# Tuning a nanobody against a LexA family transcriptional regulator

The site on this LexA family transcriptional regulator from Enterobacterales posed a mixed chemical problem. Its strands presented aromatic and aliphatic side chains next to charged ones, and the adjoining loops offered glycines and amides. A binder had to cover the nonpolar surface while finding hydrogen-bond partners for the polar groups it shielded from water. All structures and outcomes described here came from computation, and none was measured experimentally.

Target sequence: MGFPSPAADYTEKPISLDALCIHKPHATYFMRAGQAYLRAGIQKGATLVVDASVKPFDGSIVIVALGGEFVVKRLRLHPAPALLPLDYAGTPVPIDLDDMDENNATRIFGVMTYCVNDMRTAEFDDTPYGIDS

Starting nanobody: QVQLVESGGGLVQAGGSLRLSCAASGFTSSNNQMAWYRQAPGKEREWVAAIFEKLDYIRYADSVKGRFTISRDNAKNTVYLQMNSLKPEDTAVYYCNVRLAEVAVDGDSYWGQGTQVTVSA

The predicted pose of the binder on its target:
């Protein structure tokens, strides 16, 4: 008596970017990176998958409504909520996550969950003084 | 072709009110943002108010909070700015702006011709 091969029972669904990236279609947005964030692995022109239903968490990359535009930031929750530049060192900007009583400068729109780079024209952050072997 | 037409500007005395309108056409995206900016003589253009359609999200600059109200008629693709308790420092050319890209630095942004608001002491 033989056992069926596990491969005979295996069903592999084709990989689909929609199935991979879109968990709540009504809250998922595709946006375009207007500049590169190379230390975060984001090329200029990349397609950004943003989920407005995901609760922001410590270290998440967030899309923030700032004045009349959206910007990309990194969220820090400890010791207190603040926004950091994504791709360089900068001064943390405090944020009130319950922004009903604060200045109306800043509000988180959603969390970036995926980034799709077009690698045909990719640009990389080259170290200016790398060590020769 | 995206077109933005502002109206409703004029001369008003301090403490008065004006309502600006911006009629937009040439796009059907439901994920856009509309905003008002202003530029006083000799100063840089500054943001005044924004409304983000899909978020029901409205923001104001500190200098106008409590005095100005932005609203939108989605059926007419028109954004309004109700300006109350006007001050001489509100004197500027007011520009309507629409941004069709959701999030981008240097994303597509369209501007109207502007409408002059003058507030006399």

Residues are numbered sequentially along each chain, without an antibody numbering scheme. In the starting model, target Phe70 was a meeting point for binder Phe52 and Leu55 from CDR2 and Val103 from CDR3. The binder's Trp47 and Ala50 lay against the target loop containing Gly67 and Gly68, while its Arg59, Asp62 and Lys65 hydrogen-bonded to the target loop running from Glu102 to Asn104. Each trial made one substitution in the running best and was judged against it.

## Trial 1: Y57M

Y57M, in CDR2, was predicted to strengthen binding, and it became the running best. Binder Tyr57 had only grazed target Ala65 and Arg107, whereas methionine settled against target Phe70. Binder Arg59 also gained a hydrogen bond to the backbone of target Gly67. A flexible thioether side chain is a good partner for an aromatic ring, and it probably reached a surface that the rigid tyrosine could not.

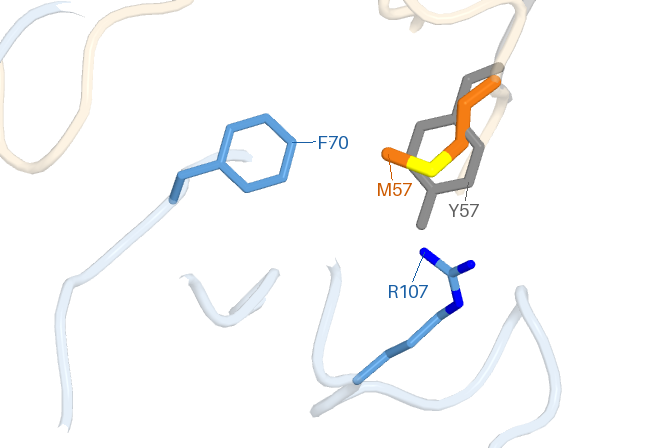
Y57M near target Phe70 and Arg107, with the old binder laid onto the new pose, the old side chain in gray, the new one in orange and target residues in blue. Here and below, any dashes link polar atoms that lie close in one sampled model; the description keeps to bonds found in a majority of the models.

## Trial 2: D106V

In CDR3, D106V was predicted to weaken binding greatly and was discarded. Binder Asp106 had rested against target Gln35, Tyr37 and Val71, hydrogen-bonding to Tyr37 and pairing its backbone with that of target Phe70. The valine variant could not be placed reliably on the target, so its contacts were unknown. A branched hydrocarbon may have been a poor fit for this partly polar spot.

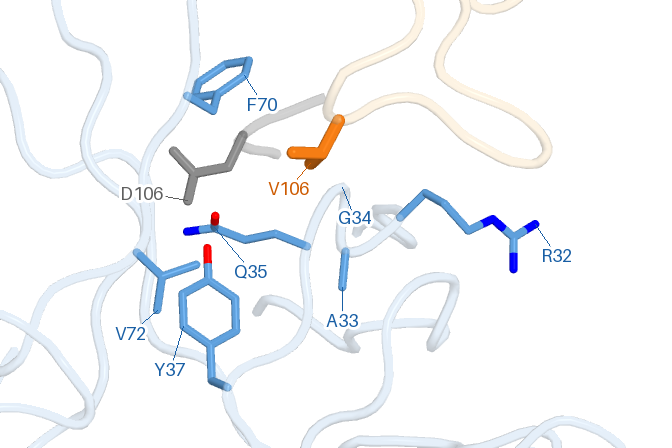
D106V laid onto the earlier design's pose, near target Gln35, Tyr37 and Phe70.

## Trial 3: D106S

D106S left predicted binding about the same, and aspartate stayed. Serine preserved the hydrogen bond to target Tyr37, the backbone pairing with Phe70 and the contact with Gln35. It gave up packing against target Tyr37 and Val71, and binder Val105 lost touch with target Leu48. The negative charge therefore seemed dispensable, since a small neutral side chain served about as well.

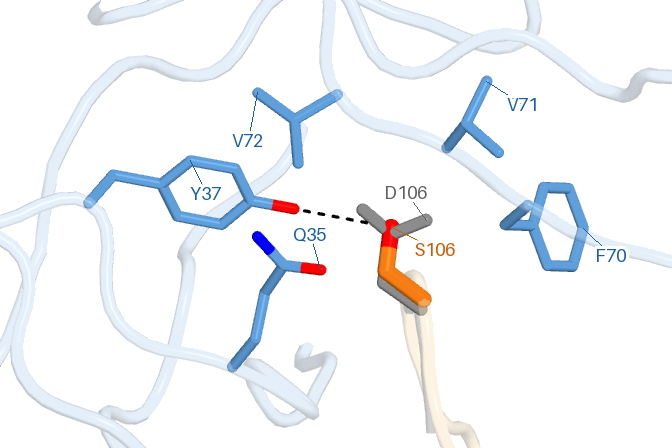
D106S with target Gln35, Tyr37, Phe70, Val71 and Val72.

## Trial 4: K54V

The CDR2 substitution K54V made no appreciable difference to predicted binding and was not kept. Neither lysine nor valine held a persistent contact with the target, although neighbouring binder Leu55 picked up one with target Met31. Even so large a change in chemistry apparently mattered little at a position that did not engage the target.

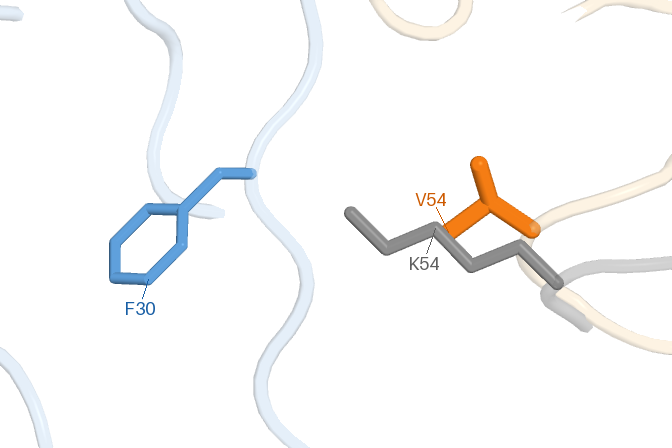
K54V shown with target Phe30.

## Trial 5: V105Y

V105Y, in CDR3, was predicted to diminish binding, so valine was retained. Binder Val105 had nestled among target Met31, Leu48, Ile63, Phe70, Val71 and Val72, with its main chain hydrogen-bonded to those of target Arg32 and Gly34. The tyrosine variant gave no trustworthy binding arrangement. The likely difficulty was fitting a long phenolic side chain into a hydrophobic recess while holding the backbone against its partners.

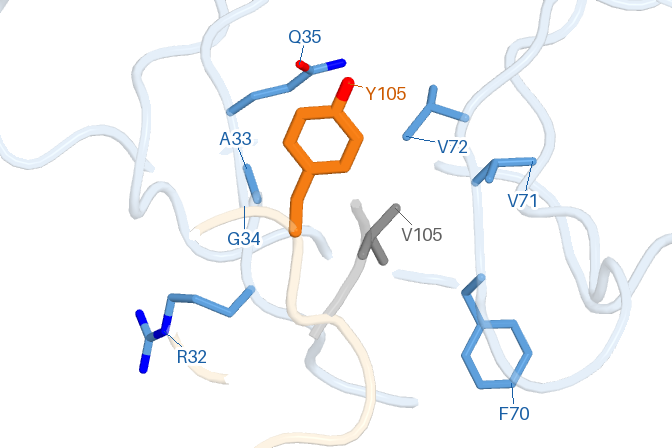
V105Y superimposed on the earlier design's pose, beside target Arg32, Gly34, Phe70 and Val72.

## Trial 6: V105W

With V105W, binding was predicted to weaken sharply, and the running best stood. No dependable pose emerged to show what replaced valine's contacts with target Met31, Leu48 and their neighbours. Tryptophan offers ample nonpolar surface, so hydrophobicity alone was evidently insufficient. Its broad indole probably needed more room than the recess allowed.

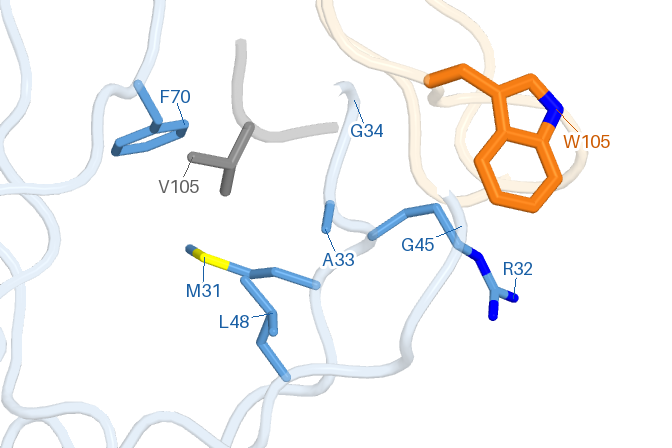
V105W laid onto the earlier design's pose, among target Met31, Arg32, Leu48 and Phe70.

## Trial 7: D106P

D106P was predicted to diminish binding severely and was set aside. Proline has no backbone amide hydrogen and restricts the main chain's conformation, either of which could have disturbed the pairing with target Phe70. Its side chain also cannot hydrogen-bond to target Tyr37. These remained chemical inferences, because the variant's position on the target was uncertain.

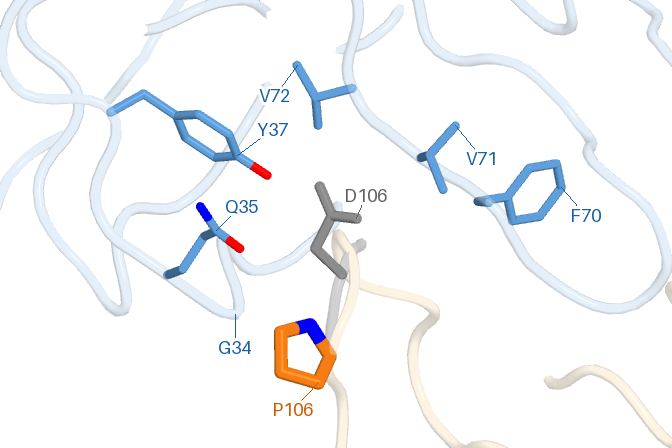
D106P with target Gly34, Gln35, Tyr37 and Phe70.

## Trial 8: Q33Y

The CDR1 substitution Q33Y was predicted to weaken binding and was not carried forward. Locally it looked attractive: binder Gln33 had merely brushed target Phe70, while tyrosine lay against target Gly68 and hydrogen-bonded to its backbone. Binder Leu55 also reached target Met31. However, binder Phe52 lost its contact with Gly68, and binder Val105 drew away from target Leu48 and Ile63. The new interactions may have come at the price of more valuable packing in the hydrophobic recess.

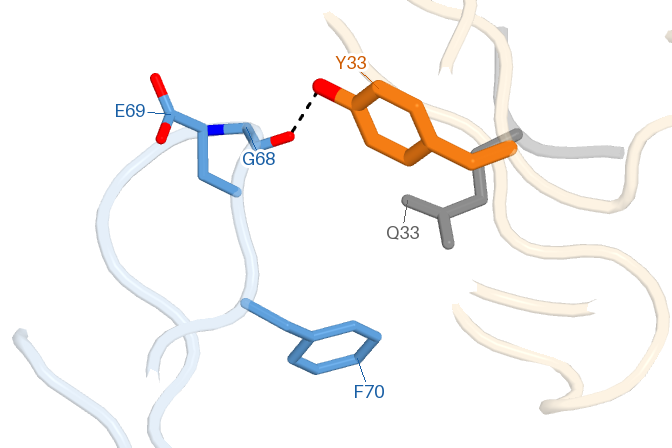
Q33Y beside target Gly68, Glu69 and Phe70.

## Trial 9: V105F

V105F was predicted to weaken binding by a wide margin, and valine again stayed. The well-defined packing and backbone bonds of binder Val105 gave way to a model too uncertain to interpret. Phenylalanine lacks tyrosine's hydroxyl, so burial of that polar group could not explain the losses across this position. Aromatic bulk was the feature shared by all three replacements and was the more plausible cause.

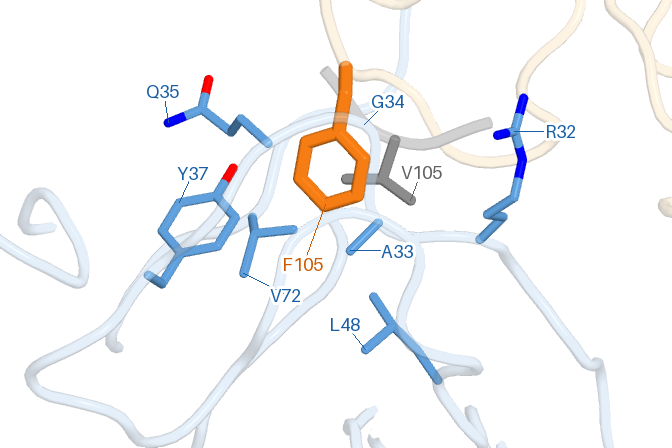
V105F with target Arg32, Gly34, Tyr37, Leu48 and Val72.

## Trial 10: D106F

D106F was predicted to diminish binding greatly, leaving the running best unchanged. The variant had no reliable pose to compare with aspartate's fit against target Gln35, Tyr37 and Val71. A phenyl ring can in principle pack against a tyrosine, but here it more probably crowded the close backbone approach to target Phe70.

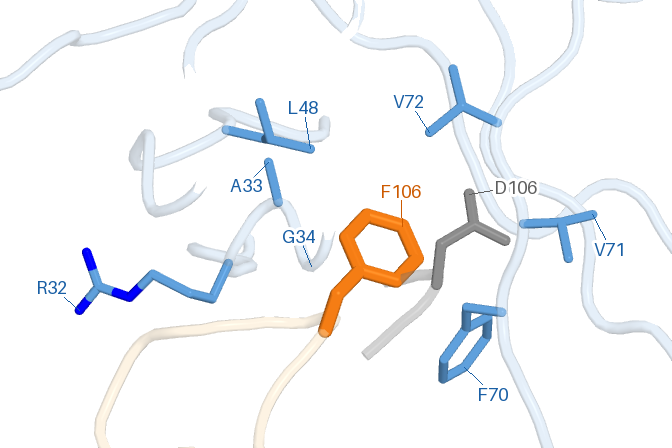
D106F placed on the earlier design's pose, near target Arg32, Leu48, Phe70 and Val71.

## Trial 11: A104I

A104I, in CDR3, was predicted to boost binding and joined Y57M in the running best. Binder Ala104 had made only glancing contact with target Arg32 and Phe70. Isoleucine packed against target Arg32 and Gly34, the same residues whose backbones paired with binder Val105. Both an arginine's methylene chain and a glycine's exposed backbone can support an aliphatic side chain, so the added carbons plausibly covered surface that alanine had left unused.

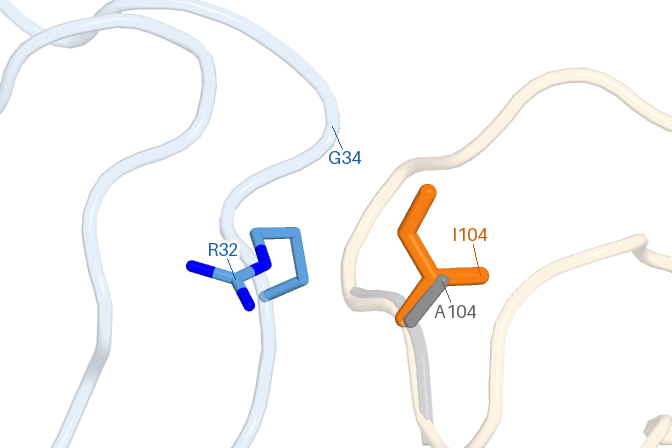
A104I next to target Arg32 and Gly34.

## Trial 12: D106G

Predicted binding was essentially unchanged by D106G, which was not adopted. Glycine lost aspartate's packing and its hydrogen bond to target Tyr37, but it kept the main-chain bond to target Phe70. The backbone of binder Gly107 also gained a hydrogen bond to target Gln35, perhaps in partial compensation. Together with serine, this suggested that position 106 depended more on an unobstructed backbone than on any particular side-chain interaction. Loss of the Tyr37 bond alone could hardly account for the valine, proline and phenylalanine results.

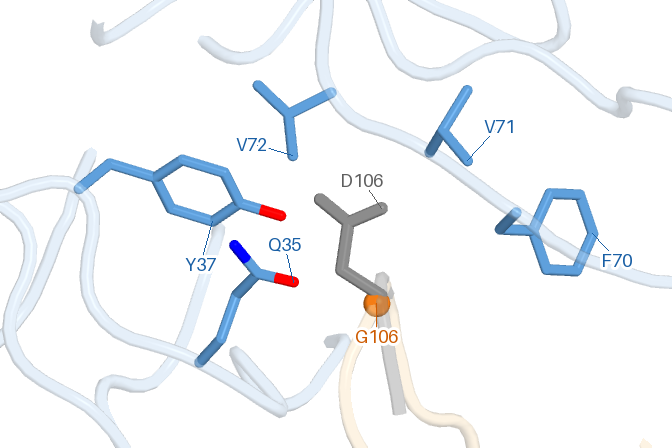
D106G with target Gln35, Tyr37, Phe70 and Val71.

## Trial 13: F52W

F52W, in CDR2, neither strengthened nor weakened predicted binding appreciably, so phenylalanine remained. Both rings lay against target Gly68, Glu69 and Phe70. There was apparently room for an indole here, but the larger ring found no additional partner.

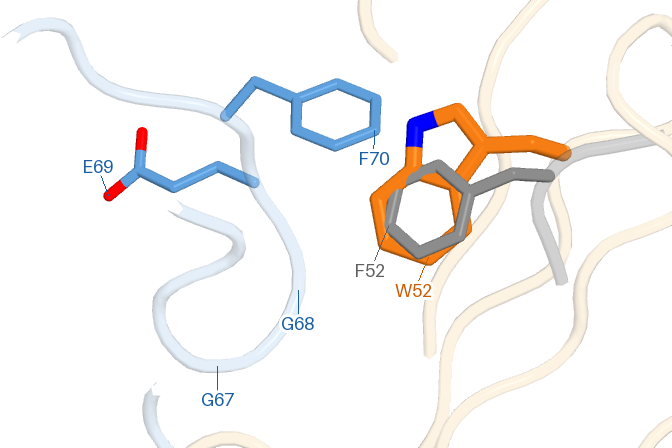
F52W alongside target Gly67, Gly68, Glu69 and Phe70.

## Trial 14: V103N

The CDR3 substitution V103N was predicted to strengthen binding and was carried forward with Y57M and A104I. Binder Val103 had packed against target Met31 and Phe70 and shared a backbone hydrogen bond with target Arg32. Asparagine only skimmed target Arg32 and Gly34.

Elsewhere, binder Gln33 gained a hydrogen bond to the backbone of target Gly68, and binder Val105 gained contact with target Arg32. Binder Ala50 and Phe52 both lost their packing with Gly68, as did binder Ile104 with target Gly34. These scattered changes suggested that the interface had resettled, but the contacts did not explain the improvement.

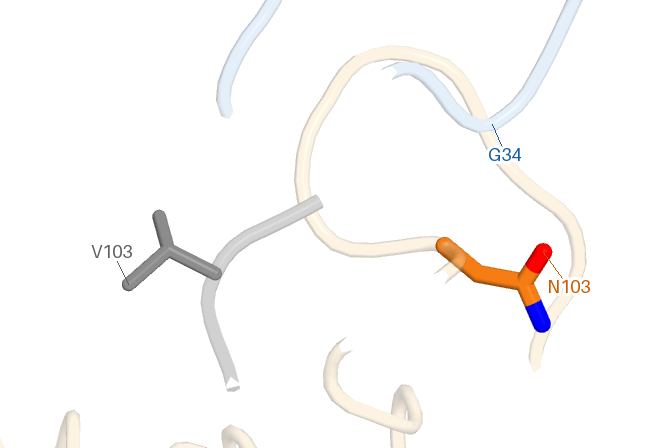
V103N near target Gly34, with the old binder laid onto the new pose.

## Trial 15: D106V

Repeated in the updated running best, D106V was again predicted to weaken binding greatly and was rejected. Binder Asp106 had by then added a hydrogen bond to the backbone of target Val72 to its earlier contacts. With valine, the nanobody once more lacked a credible placement. The changes at binder positions 103 and 104 had evidently not made room for it.

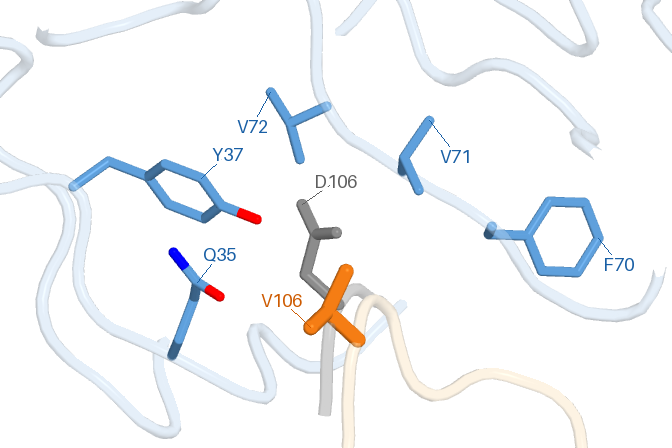
D106V with target Gln35, Tyr37, Phe70, Val71 and Val72.

## Trial 16: D106L

D106L was predicted to diminish binding steeply, and aspartate was kept. Its hydrogen bonds to target Tyr37, Phe70 and Val72 had no interpretable counterpart in the poorly defined leucine complex. Leucine branches farther from the backbone than valine does, so branching at the beta carbon was unlikely to be the whole problem. The simplest reading was that this position tolerated small or polar residues and excluded nonpolar bulk.

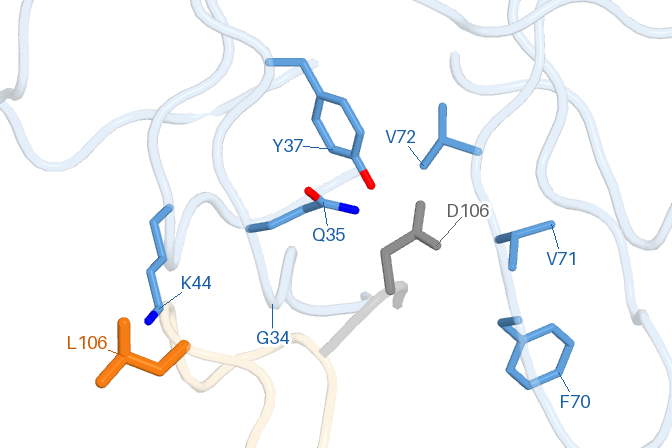
D106L overlaid on the earlier design's pose, near target Gln35, Tyr37, Lys44 and Phe70.

## The design carrying Y57M, V103N and A104I

The best design overall was the one from trial 14. It was predicted to bind far more strongly than the starting nanobody, although confidence in its modelled interface was only moderate.

Final nanobody: QVQLVESGGGLVQAGGSLRLSCAASGFTSSNNQMAWYRQAPGKEREWVAAIFEKLDMIRYADSVKGRFTISRDNAKNTVYLQMNSLKPEDTAVYYCNVRLAENIVDGDSYWGQGTQVTVSA

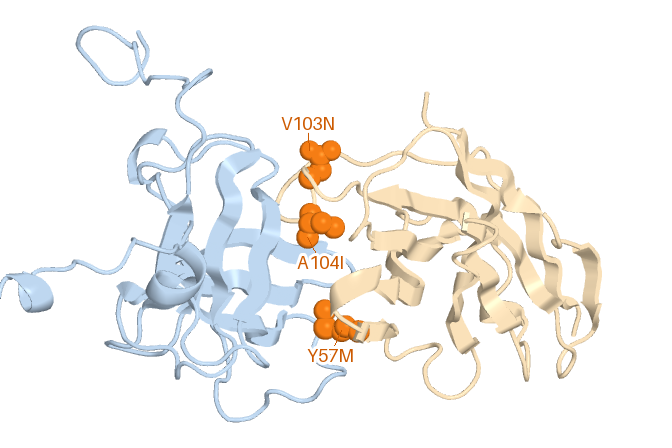
The whole final complex, with the target in pale blue, the binder in pale orange and the side chains introduced by Y57M, V103N and A104I as orange spheres.

## What this target wanted from a binder

The predictions favored a CDR3 that paired its backbone with two stretches of the target, through binder position 105 to target Arg32 and Gly34 and through position 106 to target Phe70. At 105 they favored the compact valine, which finished against target Met31, Arg32, Leu48, Phe70 and Val71. At 106, aspartate, serine and glycine served about equally. Just upstream, isoleucine was preferred to alanine at 104 and ended up against target Met31, while asparagine was preferred to valine at 103 for reasons that remained unclear.

Around target Phe70, the models favored nonpolar cover from binder Phe52, Leu55 and a flexible Met57, with the latter two also reaching target Phe109. Polar contacts completed the interface: binder Gln33 bonded to the backbone of target Gly68, binder Arg59 bonded to those of target Gly67 and Asn104, and binder Arg99 formed a salt bridge with target Glu69. Arg59 also lay near the like charge of target Arg107, a possible liability that was not tested.

Valine at binder position 54 and tryptophan at 52 offered no predicted advantage. The predictions argued against tyrosine at 33, against aromatic rings at 105, and against proline or bulky nonpolar side chains at 106.